Mutating a minibinder against molybdenum cofactor guanylyltransferase protein B

The target is molybdenum cofactor guanylyltransferase protein B.

Target sequence: MKRKIIAFSGPSNSGKTTLITKIANKFIQEGLKILIIKHDPSDKAQFDFNGKDSFKFFQTGAEVMVLSPTRTTFFSHQQRNILESLKMIDDFDLCMVEGLKNLDLPRISVFCKKIDEDYFAFSNAIASYEKIEYKNLQWLDLNDLESICAYILKNAKNL

Starting binder: SAQELYERLERLIMRLGREIARSPNADQAHQEAARAILVAAGRAEENNDLEELRRLERMAREMLRYVREGDDGDGGRRRRFRFDLDSDDDDDR

The two are predicted to dock like this:
């Protein structure tokens, strides 16, 4: 497996995070290295809290790296685009991107409820429970994780 | 601002994609062109290129008119559509 990339879209509560998590779990159990990049345009993500040494260090404006026995955590003040981010982390088989609709990537739009046709311009496939038939769009059955994973392996873009 | 023009154009492209999916006047080439406009719009916003963003918006509006009306040159009068785009779409954050 070489460094490949595919993107996911959908409205809030469309099930895209749930689907990405299921796909990642399955591929990791199969021995693949998975990278996930999530677009956070409203700057809502929070991963540290007041009172921790790492939080105190980060508040100085410094870059912070925490080396734990089972993981590494990196806190950065720098804004990076996807290309810069992929230069930092290049040891993966598949990168799954949540959002960033203006990237030229193969893209699955996810709808666990109502299908929103506003997502069709930048979609290659629609993952939904109800079968759809739209020209130029592949339907993926949300009940069939195996077939979604097969689609990803076939259609993800080589980096 | 470039951000405001980009967000307006993004909403227009989402509308255009829906119309392309439904229109007998449109095919995969129109979908690929609409996607290319959105990719170019992202670059133009990063570069604060207001002129390019306006040019891309004009292209998207012309494509939308074609997709809705088809080739109206058969003697019909050409129409311009104004679209009141919903400004509240913030999905994929």
């Amino acid at each position: 497996m070489k460094r490949k990339i595919i993107a996911f879209s959908g409205p809030s509560n469309s099930g895209k995070t749930t689907l990405i998590t299921k796909i990642a779990n399955k591929f990791i159990q199969e021995g693949l290295k998975i990278l996930i990049i999530k677009h956070d345009p409203s700057d809502k993500a929070q991963f540290d809290f007041n009172g921790k040494d790492s939080f105190k260090f980060f508040q100085t404006g410094a870059e912070v790296m925490v080396l734990s026995p089972t993981r590494t955590t990196f806190f950065s003040h720098q804004q990076r685009n996807i290309l810069e981010s992929l230069k930092m982390i290049d040891d993966f088989d598949l990168c799954m991107v949540e959002g960033l609709k203006n990237l030229d990537l193969p893209r699955i739009s996810v709808f666990c409820k109502k299908i929103d046709e506003d997502y069709f311009a930048f979609s290659n496939a629609i993952a939904s429970y109800e079968k759809i038939e739209y020209k130029n769009l592949q339907w993926l059955d949300l009940n069939d994780l195996e077939s979604i994973c097969a689609y990803i392996l076939k259609n993800a873009k080589n980096l | 601002s470039a951000q405001e023009l980009y967000e307006r154009l993004e909403r227009l492209i989402m509308r255009l994609g829906r119309e392309i999916a439904r229109s007998p006047n449109a095919d995969q080439a129109h979908q690929e062109a609409a996607r290319a406009i959105l990719v170019a719009a992202g670059r133009a916003e990063e570069n604060n290129d207001l002129e390019e963003l306006r040019r891309l918006e004009r292209m998207a509006r012309e494509m939308l008119r074609y997709v809705r009306e088809g080739d109206d040159g058969d003697g019909g009068r050409r129409r311009r559509f104004r679209f009141d785009l919903d400004s509240d779409d913030d999905d994929d954050r």

All structures and binding changes here come from a computer model's assessment of each variant's interface, and none is measured.

1. Problem: Met14, on the binder's first helix, rests against the target's Asp118, Tyr119 and Phe122. What does M14Q do? Solution: The mutation is predicted to be neutral. Gln14 still meets Asp118 and Phe122 but lets go of Tyr119, while small gains and losses appear elsewhere. Glutamine is about as long as methionine, which may let it cover much of the same surface. The starting design remains the parent.

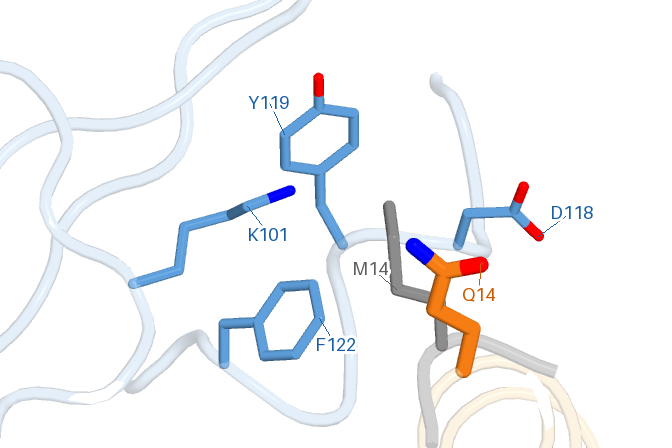
M14Q beside the target's Lys101, Asp118, Tyr119 and Phe122, with the old side chain in gray, the new one in orange and target residues in blue. These views use one predicted model apiece and draw its polar contacts as dashes; the text goes by what most predictions agree on, which may be fewer bonds.

2. Problem: The binder's Glu10 forms a salt bridge with the target's Lys101, and Val39, on the second helix, lies against the target's Asp104. How does E10A/V39Q fare? Solution: This pair is predicted to be harmful, and the model cannot place the variant reliably on the target. Alanine cannot make the salt bridge, which is a plausible cost, but either mutation could be responsible.

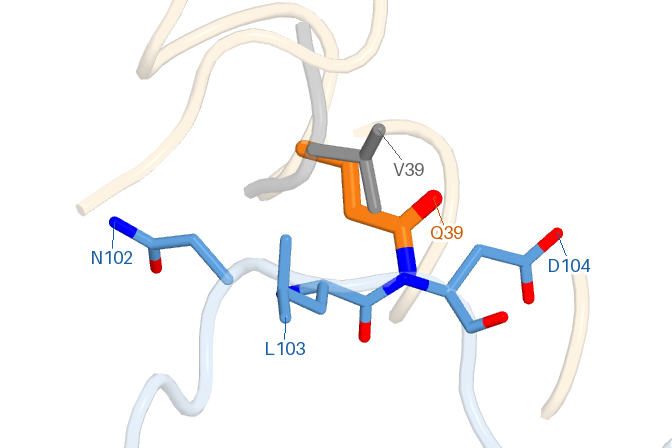
V39Q near the target's Asn102, Leu103 and Asp104.

3. Problem: Asp27, in the loop between those two binder helices, only grazes the target's Asn136. What happens when D27N removes its charge? Solution: The change is predicted to be harmless, though no improvement, so the parent stays. Asn27 brushes the target's Lys135 and Asn136, and such light contact suggests that the charge matters little here.

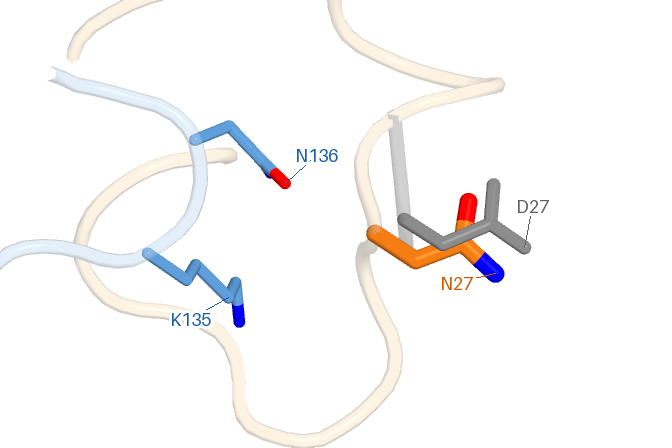
D27N with the target's Lys135 and Asn136.

4. Problem: Arg18, on the binder's first helix, leans on the target's Glu117 and forms a salt bridge with its Asp118. What comes of R18M? Solution: It is predicted to be deleterious, with no dependable binding arrangement. Methionine keeps a long side chain but has no charge, so this acidic stretch of the target probably favors a positive partner.

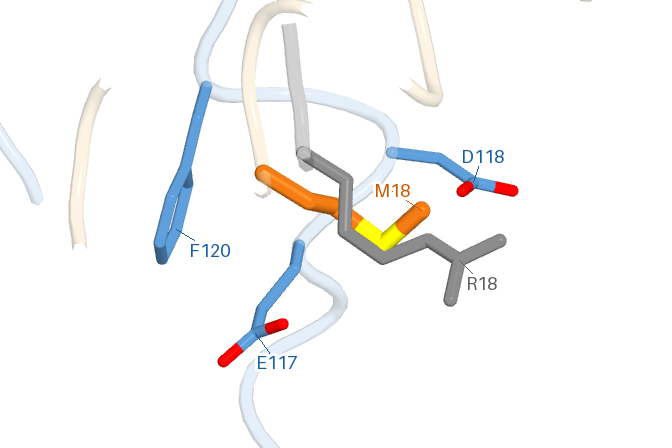
R18M alongside the target's Glu117, Asp118 and Phe120.

5. Problem: The binder's Val39 touches the target's Asp104. What if V39R puts a positive charge there? Solution: The arginine is predicted to be harmful. The binder's placement becomes uncertain, leaving no contacts to explain why. A nearby opposite charge does not guarantee a salt bridge, and this spot may prefer a compact side chain, which would also fit the earlier variant containing Gln39.

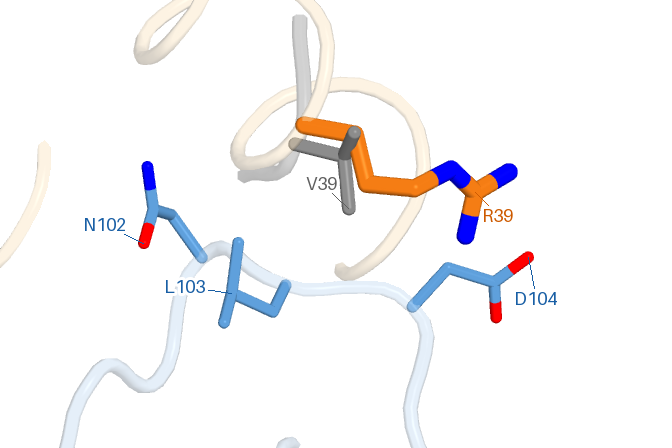
V39R next to the target's Asn102, Leu103 and Asp104.

6. Problem: On the binder's first helix, Gly17 scarcely reaches the target's Glu117, Phe120 and Ala121, while Arg22 forms a salt bridge with that same Glu117. What does G17S/R22Y do? Solution: Together the mutations are predicted to be strongly beneficial, and this variant becomes the parent. Ser17 hydrogen-bonds to the target backbone at Glu117, Asp118, Phe120 and Ala121, and Tyr22 lies against Glu117 and hydrogen-bonds to it. The binder shifts, giving up hydrogen bonds to the target's Lys135 and from its own Gln31 to Phe120, while its Arg18 gains salt bridges to the target's Asp116 and Glu117. A small hydroxyl probably suits the backbone groups exposed where the target's short helix ends, although the two mutations' contributions cannot be separated here.

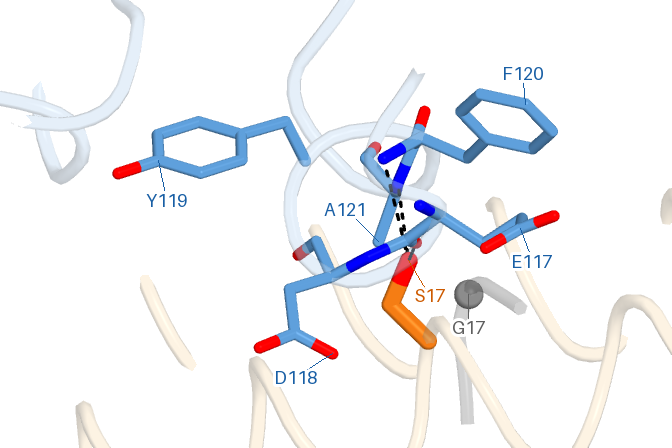
G17S against the target stretch from Glu117 to Ala121.

7. Problem: The binder's Glu10 both presses against the target's Lys101 and pairs with its charge. How does the shorter acid in E10D compare? Solution: Shortening it is predicted to be neutral, and the parent keeps Glu10. Asp10 retains the salt bridge but loses the packing, while the binder's Ile13, Arg35 and Leu38 gain contacts with the target's Phe122. Charge may matter more than reach at this position.

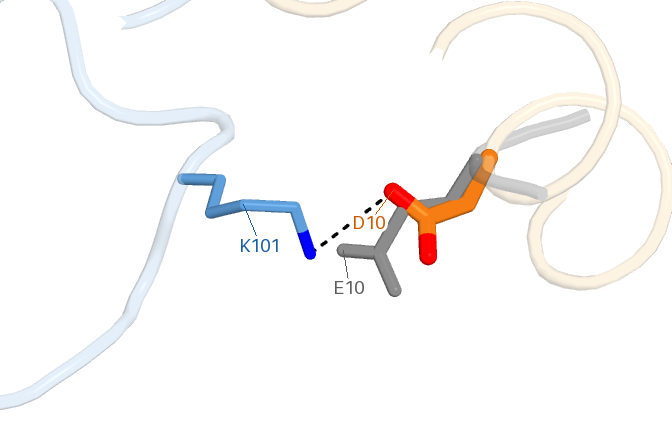
E10D and the target's Lys101.

8. Problem: Ala34, on the binder's second helix, makes only glancing contact with the target's Ala121. What follows from A34N? Solution: The swap is predicted to be deleterious. Asn34 does settle against Ala121, but the binder's Ala21 loses contact with the target's Phe120. A larger, polar group may be awkward in this space, especially as it finds no hydrogen bond to the target.

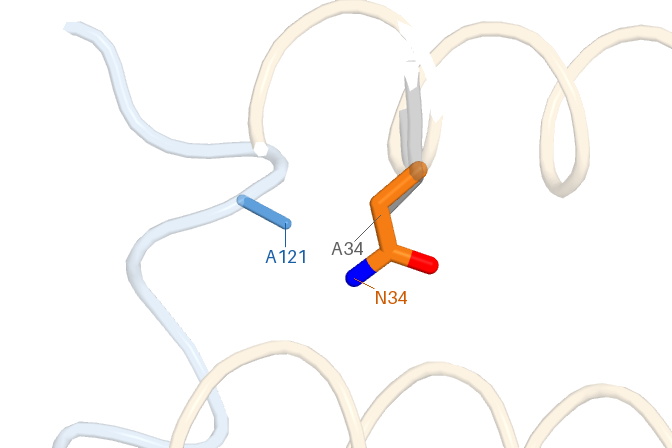
A34N beside the target's Ala121.

9. Problem: In the parent, Gln31 on the second helix touches the target's Ala121 and Tyr134 and hydrogen-bonds to the latter. What is the effect of Q31L? Solution: Leucine is predicted to be helpful, and it joins Ser17 and Tyr22 in the new parent. Leu31 sits against the target's Ala121 and Lys135. The backbone of the binder's Ala21 now hydrogen-bonds to Tyr134, and its Gln28 to the backbone of the target's Asn136, although some packing along the first helix is lost. A nonpolar side chain likely suits the alanine methyl group and the lysine's hydrocarbon stem, while Tyr134 still has a polar partner.

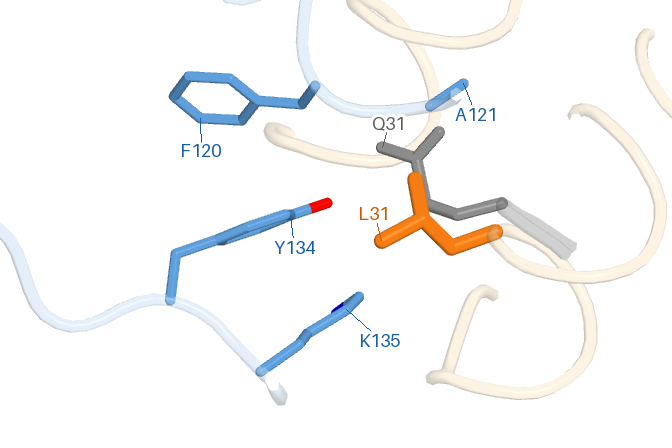
Q31L among the target's Phe120, Ala121, Tyr134 and Lys135.

10. Problem: Arg35, on the binder's second helix, hydrogen-bonds to the target's Asn124 and to its backbone at Leu105 and Phe122. It also lies across the target's Ala121 and Phe122, close to the like-charged Arg107. How does R35W fare? Solution: This mutation is predicted to be severely harmful, and no trustworthy complex emerges. Tryptophan removes the possible repulsion, but its rigid, bulky ring probably cannot reproduce arginine's hydrogen-bond network.

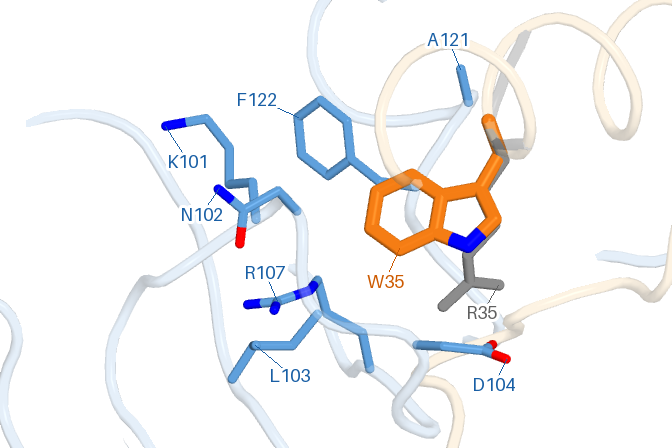
R35W laid onto the parent's pose, with target residues including Asp104, Arg107, Ala121 and Phe122.

11. Problem: Gln3, early in the binder's first helix, has no consistent target contact, whereas Ser17 bonds to the target backbone between Glu117 and Ala121. What happens with Q3E/S17G? Solution: The combination is predicted to be highly deleterious, leaving the binder without a well-defined position even though it retains Tyr22. Loss of the serine hydroxyl is the likelier cause, but an effect of the new charge at position 3 cannot be excluded.

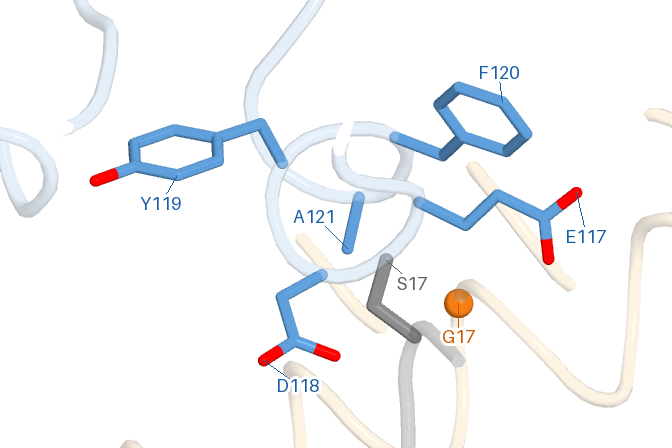
S17G with the target's Glu117 through Ala121.

12. Problem: Besides making those backbone bonds, the binder's Ser17 nestles against the target's Asp118 and Ala121. What does S17T, which keeps the hydroxyl and adds a methyl group, do? Solution: Threonine is predicted to be very harmful, and the model finds no convincing fit. The site seems too snug for a branched side chain. Taken with the glycine variant, this suggests that position 17 needs both a hydroxyl and a small size.

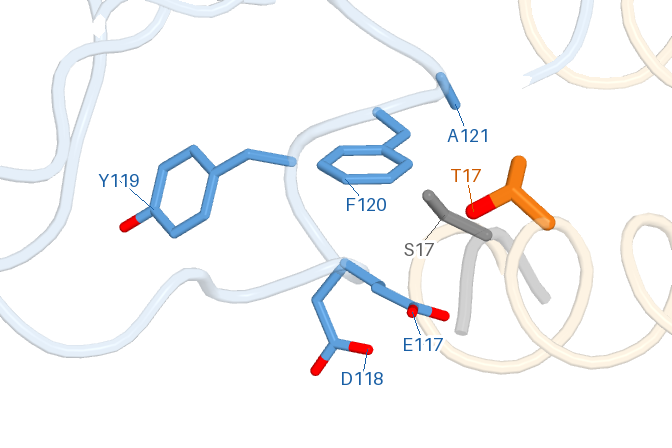
S17T facing the target segment from Glu117 to Ala121.

13. Problem: Gln28, on the binder's second helix, touches the target's Asn136 and hydrogen-bonds to its backbone, while the binder's Ala34 skims the target's Ala121. What comes of Q28L/A34V? Solution: The double mutation is predicted to be deleterious. Leu28 keeps the contact but not the hydrogen bond, and Val34 presses on Ala121. The binder's Arg35 no longer rests on Ala121, and its Ala21 loses the bond to the target's Tyr134. Lost hydrogen bonds, crowding at position 34, or both could be responsible.

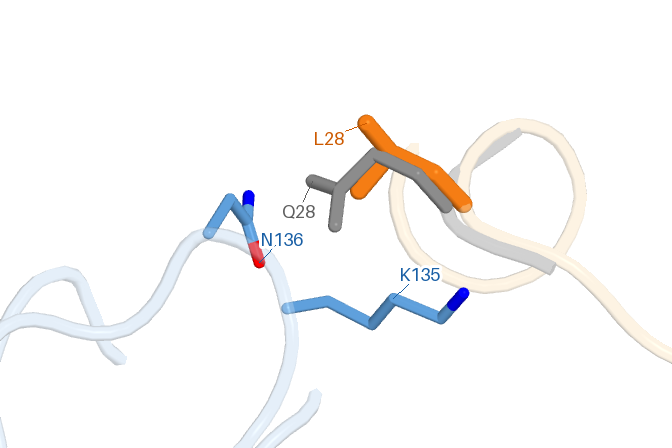
Q28L near the target's Lys135 and Asn136.

14. Problem: The binder's Glu10 pairs with the target's Lys101, and Glu46, on the second helix, hydrogen-bonds to the target's Asn81. How does E10P/E46I compare with the parent? Solution: These mutations are predicted to be strongly harmful, and the bound arrangement is unresolved. Neither new side chain can make the old polar interaction, and proline may also distort the first helix because it lacks a backbone amide hydrogen. Each mutation's share is unknown.

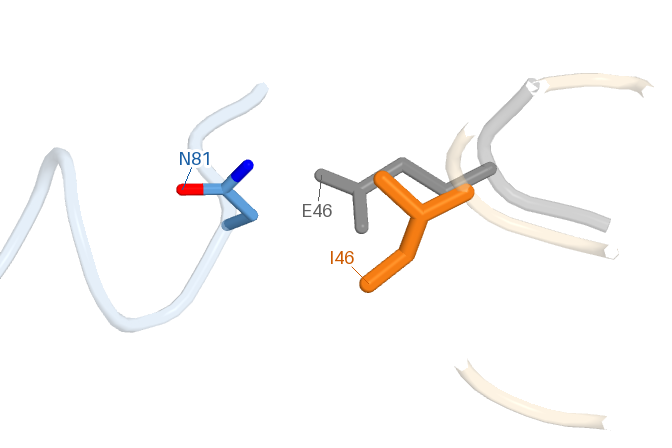
E46I laid onto the parent's pose, beside the target's Asn81.

15. Problem: The binder's loop residue Asp27 just brushes the target's Lys135, and its Ala34 is equally light on the target's Ala121. What is the effect of D27G/A34M? Solution: The pair is predicted to be severely deleterious, with no reliable complex to inspect. Methionine may be too large, in line with the other variants that enlarge position 34, but glycine could also loosen the loop.

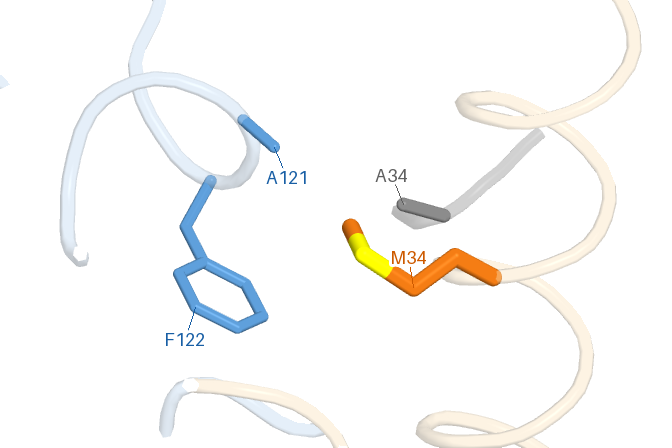
A34M with the target's Ala121 and Phe122.

The best design overall is variant 9, which carries G17S/R22Y/Q31L. Its interface is modelled with confidence, and it is predicted to bind far better than the starting design.

Final binder: SAQELYERLERLIMRLSREIAYSPNADQAHLEAARAILVAAGRAEENNDLEELRRLERMAREMLRYVREGDDGDGGRRRRFRFDLDSDDDDDR

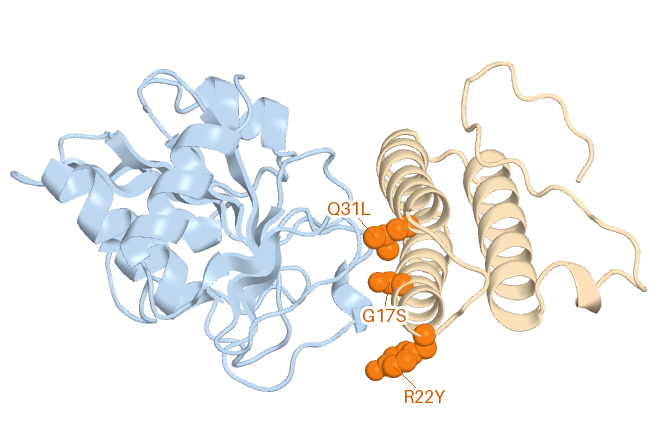
The whole final complex, with the target in pale blue, the binder in pale orange and the side chains changed by G17S/R22Y/Q31L as orange spheres.

The predictions favor a binder that fits closely around the target's Asp116 to Phe122. On the binder's first helix, that means serine at 17 to reach the target backbone and a positive side chain at 18 for the acidic patch. Tyrosine at 22 accompanies the serine, though its own contribution is untested. On the second helix, they favor nonpolar leucine at 31 and arginine at 35 for its hydrogen bonds.

There is some freedom at binder position 10, where either acid pairs with the target's Lys101, at 14, which accepts glutamine, and at 27, which accepts asparagine. The predictions argue against threonine at 17, methionine at 18, tryptophan at 35 and arginine at 39. Less directly, since much of the evidence comes from paired mutations, they favor keeping Ala34 small, preserving the hydrogen bonds of Gln28 and Glu46, and leaving proline out of the first helix.